# Reshaping a nanobody against hemolysin

The target is hemolysin from Pseudomonadota.

Target sequence, possibly a single domain: MSHNQYQQFNVGPGGALLNNSATLVNTQLAGYISGNPNLKNGSARIILNEVTQPNPSQLRGYLEVAGQRAQVVIANPWGITCSGCGFINTPQATLTTARRN

Starting nanobody sequence: QVQLQESGGGSVQAGGSLRLSCVASGSFFSNLNFDWYRQAPGKQRELVAGIRSDGDTYYGDFVKGRFTISRDNAKNTVYLQMDSLKPEDTAVYYCAAYREHGGLIDLDYWGHGTQVTVSS

Here is the predicted structure of the unmutated complex.
């Protein structure tokens, strides 16, 4: 599991990528991108994205997992809004306002 | 909150050179990765080159050693040196920036583009 913490987590109309590849990879949204240097032990099967500041998430475009297909979790206690959002290369996307504690 | 401004485009004869610049403002430059893309009329956007925050570079296959990407963190600028230009390189060239904070890449940080025209 990859566990990432953010002050804010948003996806604009242009979309966003979660880079789950250790090497150069082709993506639907952006073509080729370089590998993620933080994947020291390879790709994750679950990508947890936790918002730790009081910034509600706005999802206004597609979120693509680049590389190895993975489950996506977005956790934001301050709220998550989907307006024209979508997901690419993930078997399951979970949007939750549950706290970790 | 990154603003990107490309410059250095123009017209040049085949075999000539151009140097594109992309100046980033409004964010920490040193934590950003940058890509150059190009798009000709009626064609799909394609990756030209990219440079990561650690200095690693990568290139599209069509580049074949003719272009060099670099960055100057002190000037908040990314460069694309384009040598041995061909008419097929005619396109609008876009700079794009993204953060690798947790692997998240935000695709809304694009410049407005700069035109490159290569005449035979």
């Amino acid at each position: 599991m990859s566990h990432n913490q953010y002050q804010q987590f948003n996806v604009g109309p242009g979309g966003a990528l979660l880079n789950n590849s250790a090497t150069l990879v082709n993506t639907q949204l952006a073509g080729y991108i370089s590998g993620n240097p933080n994947l020291k032990n390879g790709s994750a099967r679950i990508i947890l994205n936790e918002v730790t500041q009081p910034n509600p998430s706005q999802l206004r475009g597609y979120l693509e997992v680049a590389g190895q297909r993975a489950q996506v979790v977005i956790a934001n206690p301050w709220g998550i809004t989907c307006s024209g959002c979508g997901f690419i290369n993930t078997p399951q996307a979970t949007l939750t306002t549950a706290r970790r504690n | 909150q990154v603003q990107l401004q490309e410059s250095g485009g123009g017209s040049v004869q085949a075999g000539g050179s151009l140097r594109l610049s992309c100046v980033a403002s409004g964010s920490f430059f040193s934590n950003l990765n940058f890509d150059w893309y190009r798009q000709a009329p009626g064609k799909q956007r394609e990756l030209v080159a990219g440079i990561r925050s650690d200095g690693d570079t990568y290139y599209g296959d069509f580049v074949k050693g003719r272009f060099t990407i670099s960055r100057d963190n002190a000037k908040n600028t990314v460069y694309l040196q384009m040598d041995s230009l061909k008419p097929e390189d005619t396109a609008v060239y876009y700079c794009a920036a993204y953060r690798e904070h947790g692997g998240l890449i935000d695709l809304d940080y694009w410049g407005h583009g700069t035109q490159v025209t290569v005449s035979s």

All structures and binding effects here are model predictions, and experiments might show something different.

## The CDR3 and CDR2 loops

The first variant changes G to T at position 102, in the nanobody's CDR3 loop (numbering runs sequentially along each chain). It comes out about level with the starting design in the prediction. Neither can be placed reliably on the target, so there are no contacts to interpret, and the starting design remains the current lead.

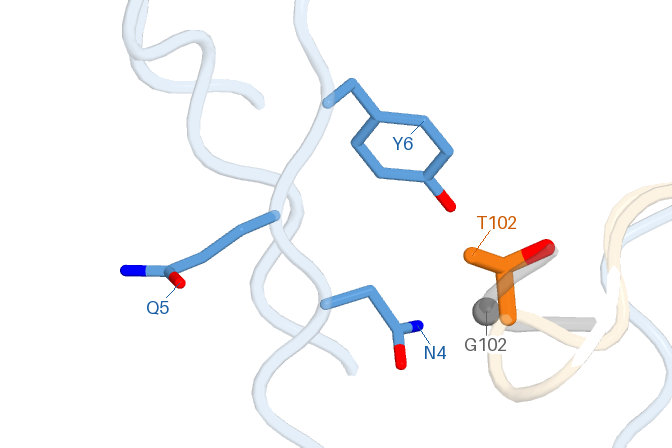
G to T at position 102 near target N4, Q5 and Y6, with the old side chain in gray, the new one in orange and target residues in blue. The close-ups each come from a single predicted structure, whose polar contacts are dashed; only those that persist from model to model count as bonds in the text.

Next come Y to F at position 58, in CDR2, and Y to I at position 98, in CDR3. The prediction is again roughly a tie. Binder F58 rests against target P37, while I98 finds no lasting partner. Neither mutation is kept.

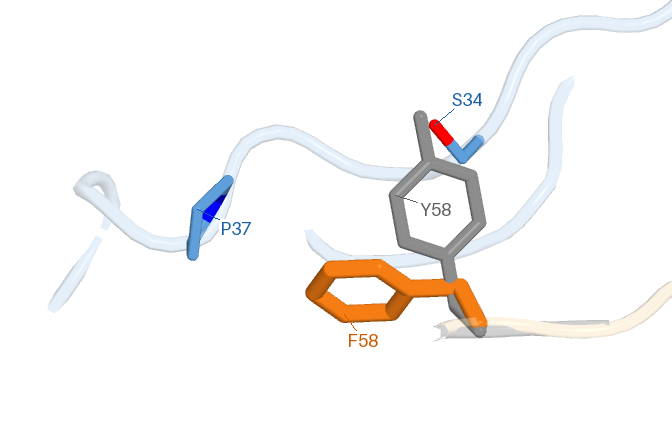
Y to F at position 58 near target S34 and P37, with the old binder overlaid on the new pose.

Changing G to Y at position 103 and I to R at position 105 puts the variant far ahead in the prediction. Where the placement was uncertain, CDR3 now has a defined site. Binder Y103 hydrogen bonds to target S2 and nestles among N4, L18, N19, N20, L39 and I47, while its backbone bonds to target Y6 and the backbone of N19. Binder R105 pairs its backbone with that of target L17, lies against I33 and hydrogen bonds to S34.

This pattern suggests a loop running along the edge of a target strand, anchored by a ring that glycine cannot supply. The mutations arrive together and share the credit, and both enter the current lead.

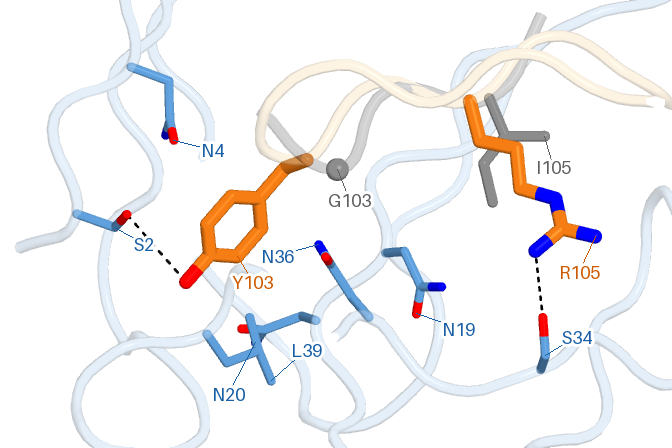
G to Y at position 103 and I to R at position 105, with target S2, N4, N19, N20, S34, N36 and L39.

With R to W at position 52 and Y to L at position 103, the design falls behind in the prediction. Binder W52, in CDR2, touches target P37 as arginine does. Binder L103 keeps the backbone pairing with target N19 but loses S2, N4, L39 and the bond to Y6. Leucine probably fills this site less well, though either mutation could contribute. Both are dropped.

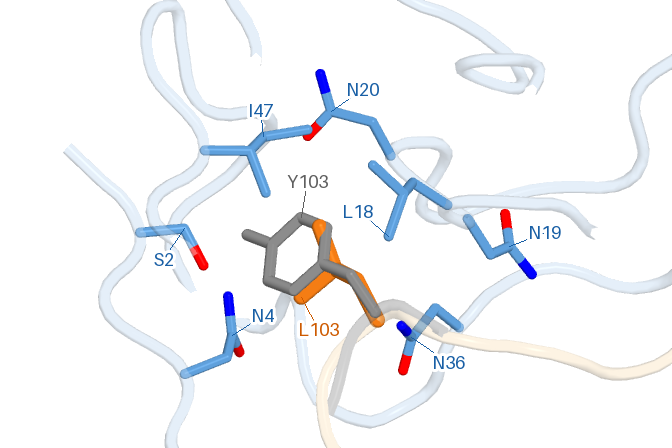
Y to L at position 103 among target S2, N4, L18, N19, N20 and I47.

On its own, R to Y at position 52 also comes out behind. Both side chains rest on target P37, and the variant even adds contacts elsewhere, from binder H101 to target Y6 and from binder L107 to target L29 and A30. The contacts do not explain the setback, and the current lead keeps its arginine.

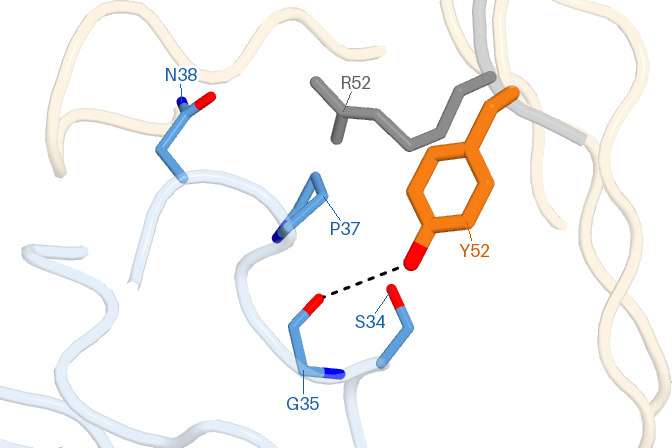
R to Y at position 52 beside target S34, G35, P37 and N38.

## Around target S34

A mutation of D to Y at position 108, in CDR3, comes out ahead in the prediction. The aspartate has no stable partner, whereas the tyrosine lies against target I33 and hydrogen bonds to the backbone of S34. Binder L107 also gains contact with target L29, although binder R105 gives up its bond to S34. Tyrosine seems suited to a spot where a greasy side chain adjoins an available backbone group. Y108 joins the current lead.

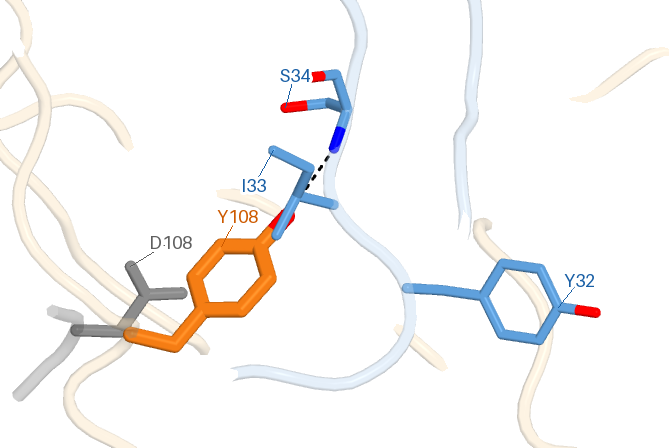
D to Y at position 108 with target Y32, I33 and S34.

Changing Y to L at position 58 leaves the prediction about where it was. The tyrosine sits against target S34 and the leucine only grazes it, so this CDR2 contact appears to contribute little. The current lead is unchanged.

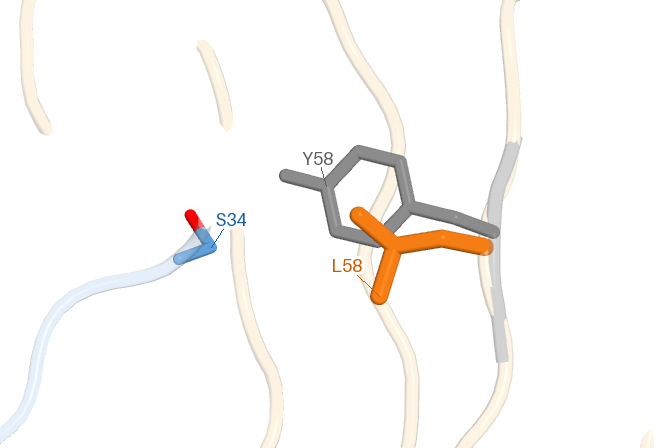
Y to L at position 58 next to target S34.

The same swap in CDR3, Y to L at position 98, lands far behind in the prediction. Binder Y98 hydrogen bonds to target S34, which a leucine side chain cannot do, and the variant no longer has a reliable placement. The tyrosine probably helps seat the loop, and it stays. Its earlier replacement by isoleucine may have cost nothing because that lead had no settled interface to lose.

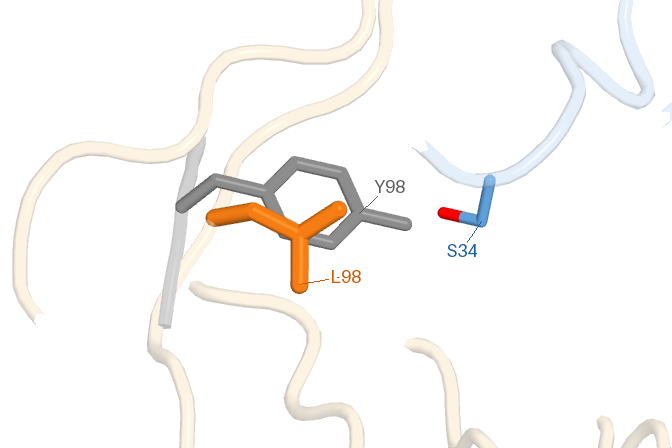
Y to L at position 98 near target S34, with the variant overlaid on the earlier design's pose.

## CDR3 between target Y6 and N36

Pairing G to M at position 102 with R to M at position 105 sends the design far behind in the prediction. In the current lead, the backbone of binder G102 bonds to target N36 and N38, while binder R105 lies along target L17, N19 and I33. With the methionines, the placement becomes uncertain. Crowding at 102 and the loss of arginine's polar end are both plausible causes, and the pair is discarded.

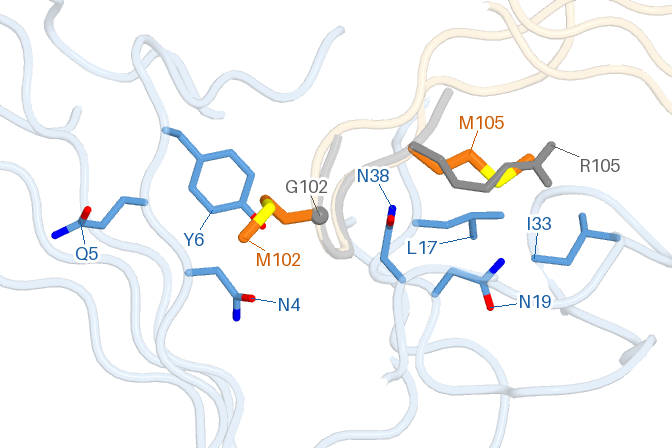
G to M at position 102 and R to M at position 105, with target N4, Y6, L17, N19, I33 and N38.

The next variant combines E to L at position 100 with G to A at position 102, and it comes out ahead. Binder L100 loses glutamate's hydrogen bond to target N19 but stays against N36. Binder A102 retains the backbone bonds to target N36 and N38 and adds packing against N4 and Y6. The backbone of binder Y103 also regains its bond to target Y6.

A methyl group may be just enough to fill a small gap, though its effect cannot be separated from the leucine's. Both mutations pass into the current lead.

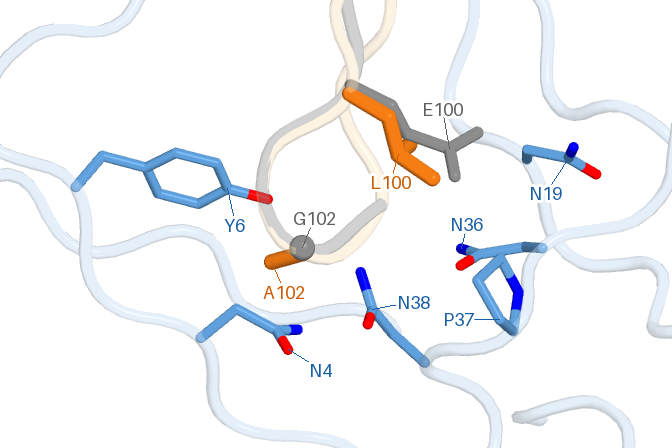
E to L at position 100 and G to A at position 102, with target N4, Y6, N19, N36, P37 and N38.

Together, L to H at position 100 and L to I at position 104 come out behind in the prediction. Binder H100 still meets target N36. Binder I104 keeps leucine's contacts with target Y6, F9 and L18 and adds A16, while Q44 in the nanobody framework gains a hydrogen bond to target Y32. Nothing in these contacts accounts for the decline, and neither mutation is retained.

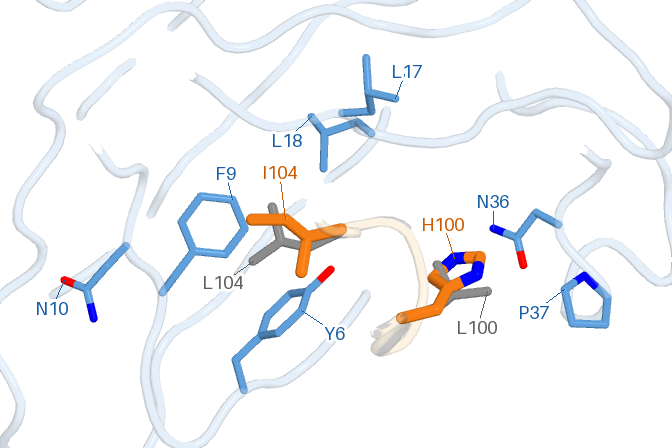
L to H at position 100 and L to I at position 104, with target Y6, F9, L18, N36 and P37.

For Y to W at position 98, the prediction puts the variant far behind. Tryptophan only brushes target S34, where tyrosine makes a hydrogen bond. Other contacts go too: binder D35 loses its bond to S34, binder L47 leaves target L24, and binder R105 leaves target N19. Since leucine also fares badly here, the site seems to need tyrosine's particular reach and hydroxyl. Y98 stays.

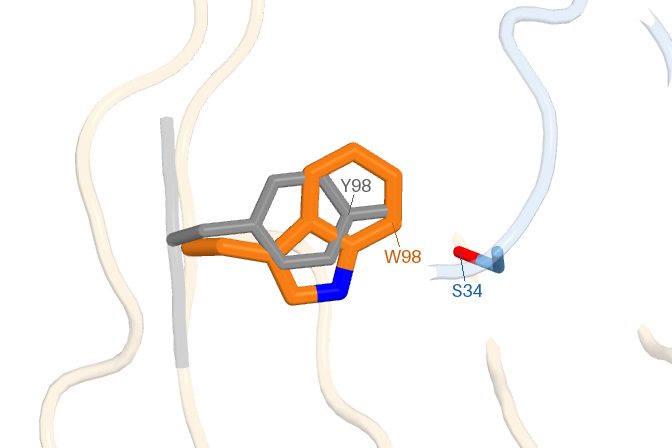
Y to W at position 98 beside target S34.

A variant with A to T at position 102 and R to F at position 105 comes out far behind as well. Binder T102 keeps the backbone bonds to target N36 and N38 and now hydrogen bonds to Y6. Binder F105 holds on to target L17 and I33 but not N19. Nearby, binder Y103 and Y108 lose their respective bonds to target Y6 and S34, and binder L107 slips off target L29. The branched threonine, the rigid ring or both may push the loop out of place, and neither is kept.

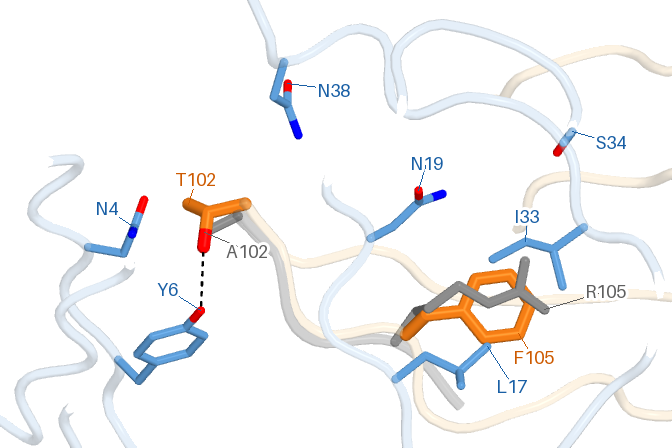
A to T at position 102 and R to F at position 105, with target N4, Y6, L17, N19, I33, S34 and N38.

Making L to Y at position 100 and H to L at position 101 leaves the design far behind in the prediction. Binder Y100 keeps target N36, reaches P37 and hydrogen bonds to N19, while binder L101 touches target Y6 as histidine does. However, binder R105 loses target N19, and binder Y108 loses its bond to the S34 backbone. The local gains may come at the expense of the fit farther along CDR3. The current lead stands.

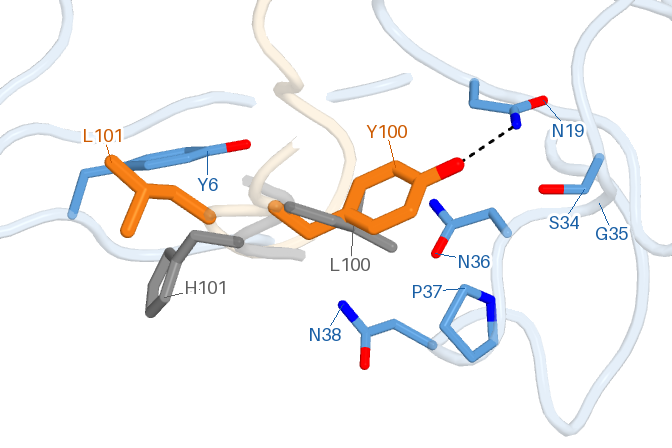
L to Y at position 100 and H to L at position 101, with target Y6, N19 and S34 through N38.

## CDR3 along the target strand from A16 to N19

The single mutation L to Q at position 107 falls behind in the prediction. Leucine covers target G15, A16, L17 and L29. Glutamine keeps L29, reaches A30 and hydrogen bonds to the backbone of target G14, but leaves the rest of the patch, and binder Y103 loses its bond to target Y6. On this largely nonpolar surface, a new hydrogen bond apparently does not repay the lost packing, so leucine remains.

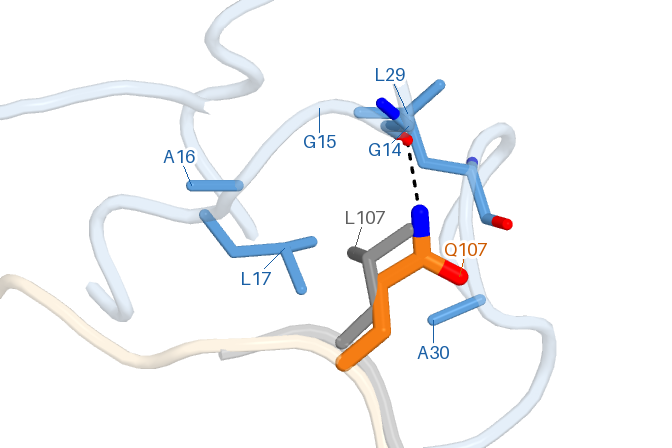
L to Q at position 107 with target G14, G15, A16, L17, L29 and A30.

With H to V at position 101 and L to I at position 104, the variant runs about even with the current lead. Binder V101 preserves the contact with target Y6, and binder I104 again adds target A16 to Y6, F9 and L18. Binder R105 loses its contact with target N19 at no evident net cost. Neither mutation is adopted, but the tie suggests that I104 is tolerated and that H100 was the likelier problem in their earlier pairing.

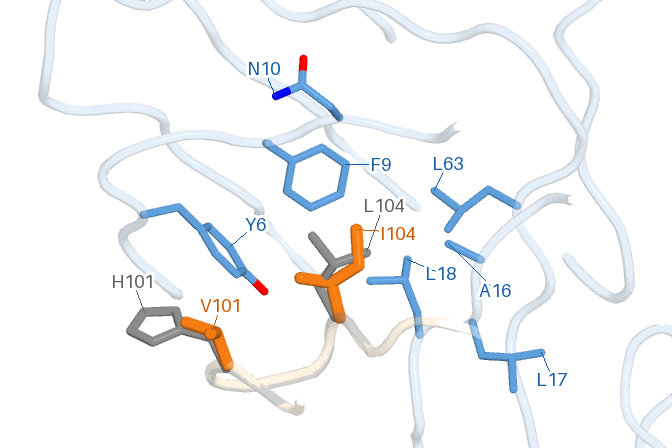
H to V at position 101 and L to I at position 104, with target Y6, F9, A16, L18 and L63.

Combining L to N at position 100 with Y to V at position 108 drops the variant far behind in the prediction. Neither new residue holds a steady contact, so position 100 lets go of target N36, and position 108 lets go of target I33 and S34. Binder Y103 also loses its bond to target Y6, and binder R105 its packing on target N19. The loop probably loses support on both sides of its tip, and both mutations are set aside.

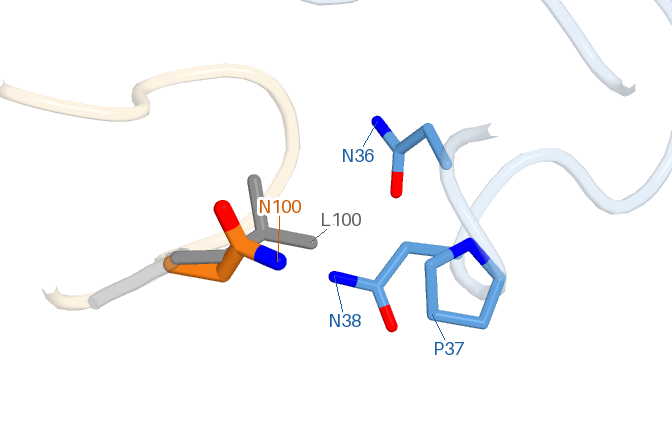
L to N at position 100 near target N36, P37 and N38.

When L to I at position 104 accompanies Y to F at position 108, the variant comes out far behind. Binder I104 makes the same contacts as in the earlier tie, which points suspicion at F108. Lacking the hydroxyl, this ring loses target I33 and the S34 backbone and merely skims G14 and G15. The bonds from binder Y98 to target S34 and from binder Y103 to target Y6 disappear too. The hydroxyl may be what holds the ring in place, and the current lead is retained.

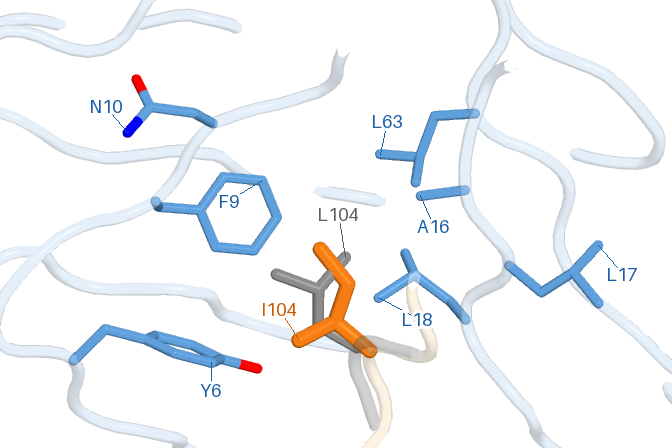
L to I at position 104 among target Y6, F9, A16, L18 and L63.

Changing L to F at position 104 and L to W at position 107 puts the design far behind in the prediction. Binder F104 keeps target Y6, F9 and L18 and adds A16, while binder W107 gains target A30 but loses A16 and L17. Binder Y103 and R105 both stop packing against target N19, and Y103 loses its bond to Y6. One or both rings may be too bulky for the loop to lie close to the strand. Neither is carried forward.

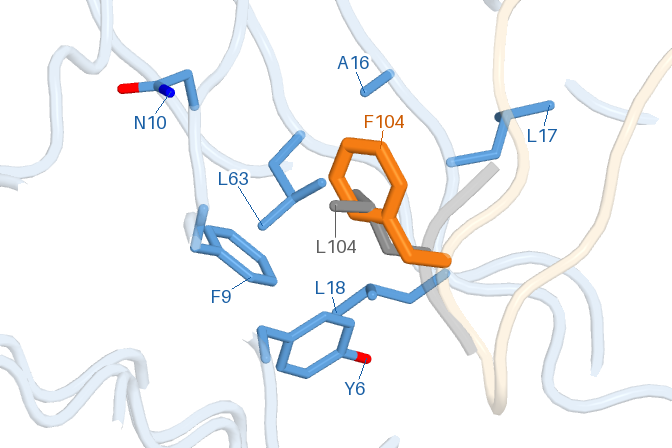
L to F at position 104 among target Y6, F9, A16, L18 and L63.

## The whole interface

The best design overall carries E to L at position 100, G to A at position 102, G to Y at position 103, I to R at position 105 and D to Y at position 108. It comes out far ahead of the starting nanobody in the prediction, with a confidently modelled interface.

Final sequence: QVQLQESGGGSVQAGGSLRLSCVASGSFFSNLNFDWYRQAPGKQRELVAGIRSDGDTYYGDFVKGRFTISRDNAKNTVYLQMDSLKPEDTAVYYCAAYRLHAYLRDLYYWGHGTQVTVSS

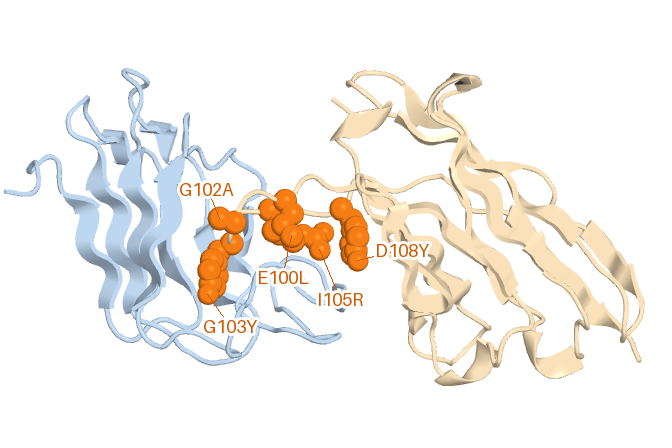
The final complex, with the target in pale blue, the binder in pale orange and the side chains that differ from the start as orange spheres.

The predictions favor a CDR3 that pairs its backbone with target L17 and N19. Binder Y103 and R105 establish that arrangement together, with the tyrosine spanning polar and greasy neighbors and the arginine lying along the strand and target I33. They also favor tyrosines at binder positions 98 and 108, which hydrogen bonds tie to target S34. Outside CDR3, binder D35, Y37 and R52 bond to the same stretch, at target S34, Y32 and G35 respectively.

Between these anchors, modest nonpolar side chains fare best: alanine at 102 and leucine at 100, 104 and 107. There appears to be some freedom at 58 and 101, and room for isoleucine at 104. The predictions argue against replacing the CDR3 tyrosines, putting an aromatic ring at 52 or placing glutamine at 107. Less certainly, because those mutations come in pairs, they also disfavor extra bulk at 102, 104 or 107 and a hydrophobic replacement for R105.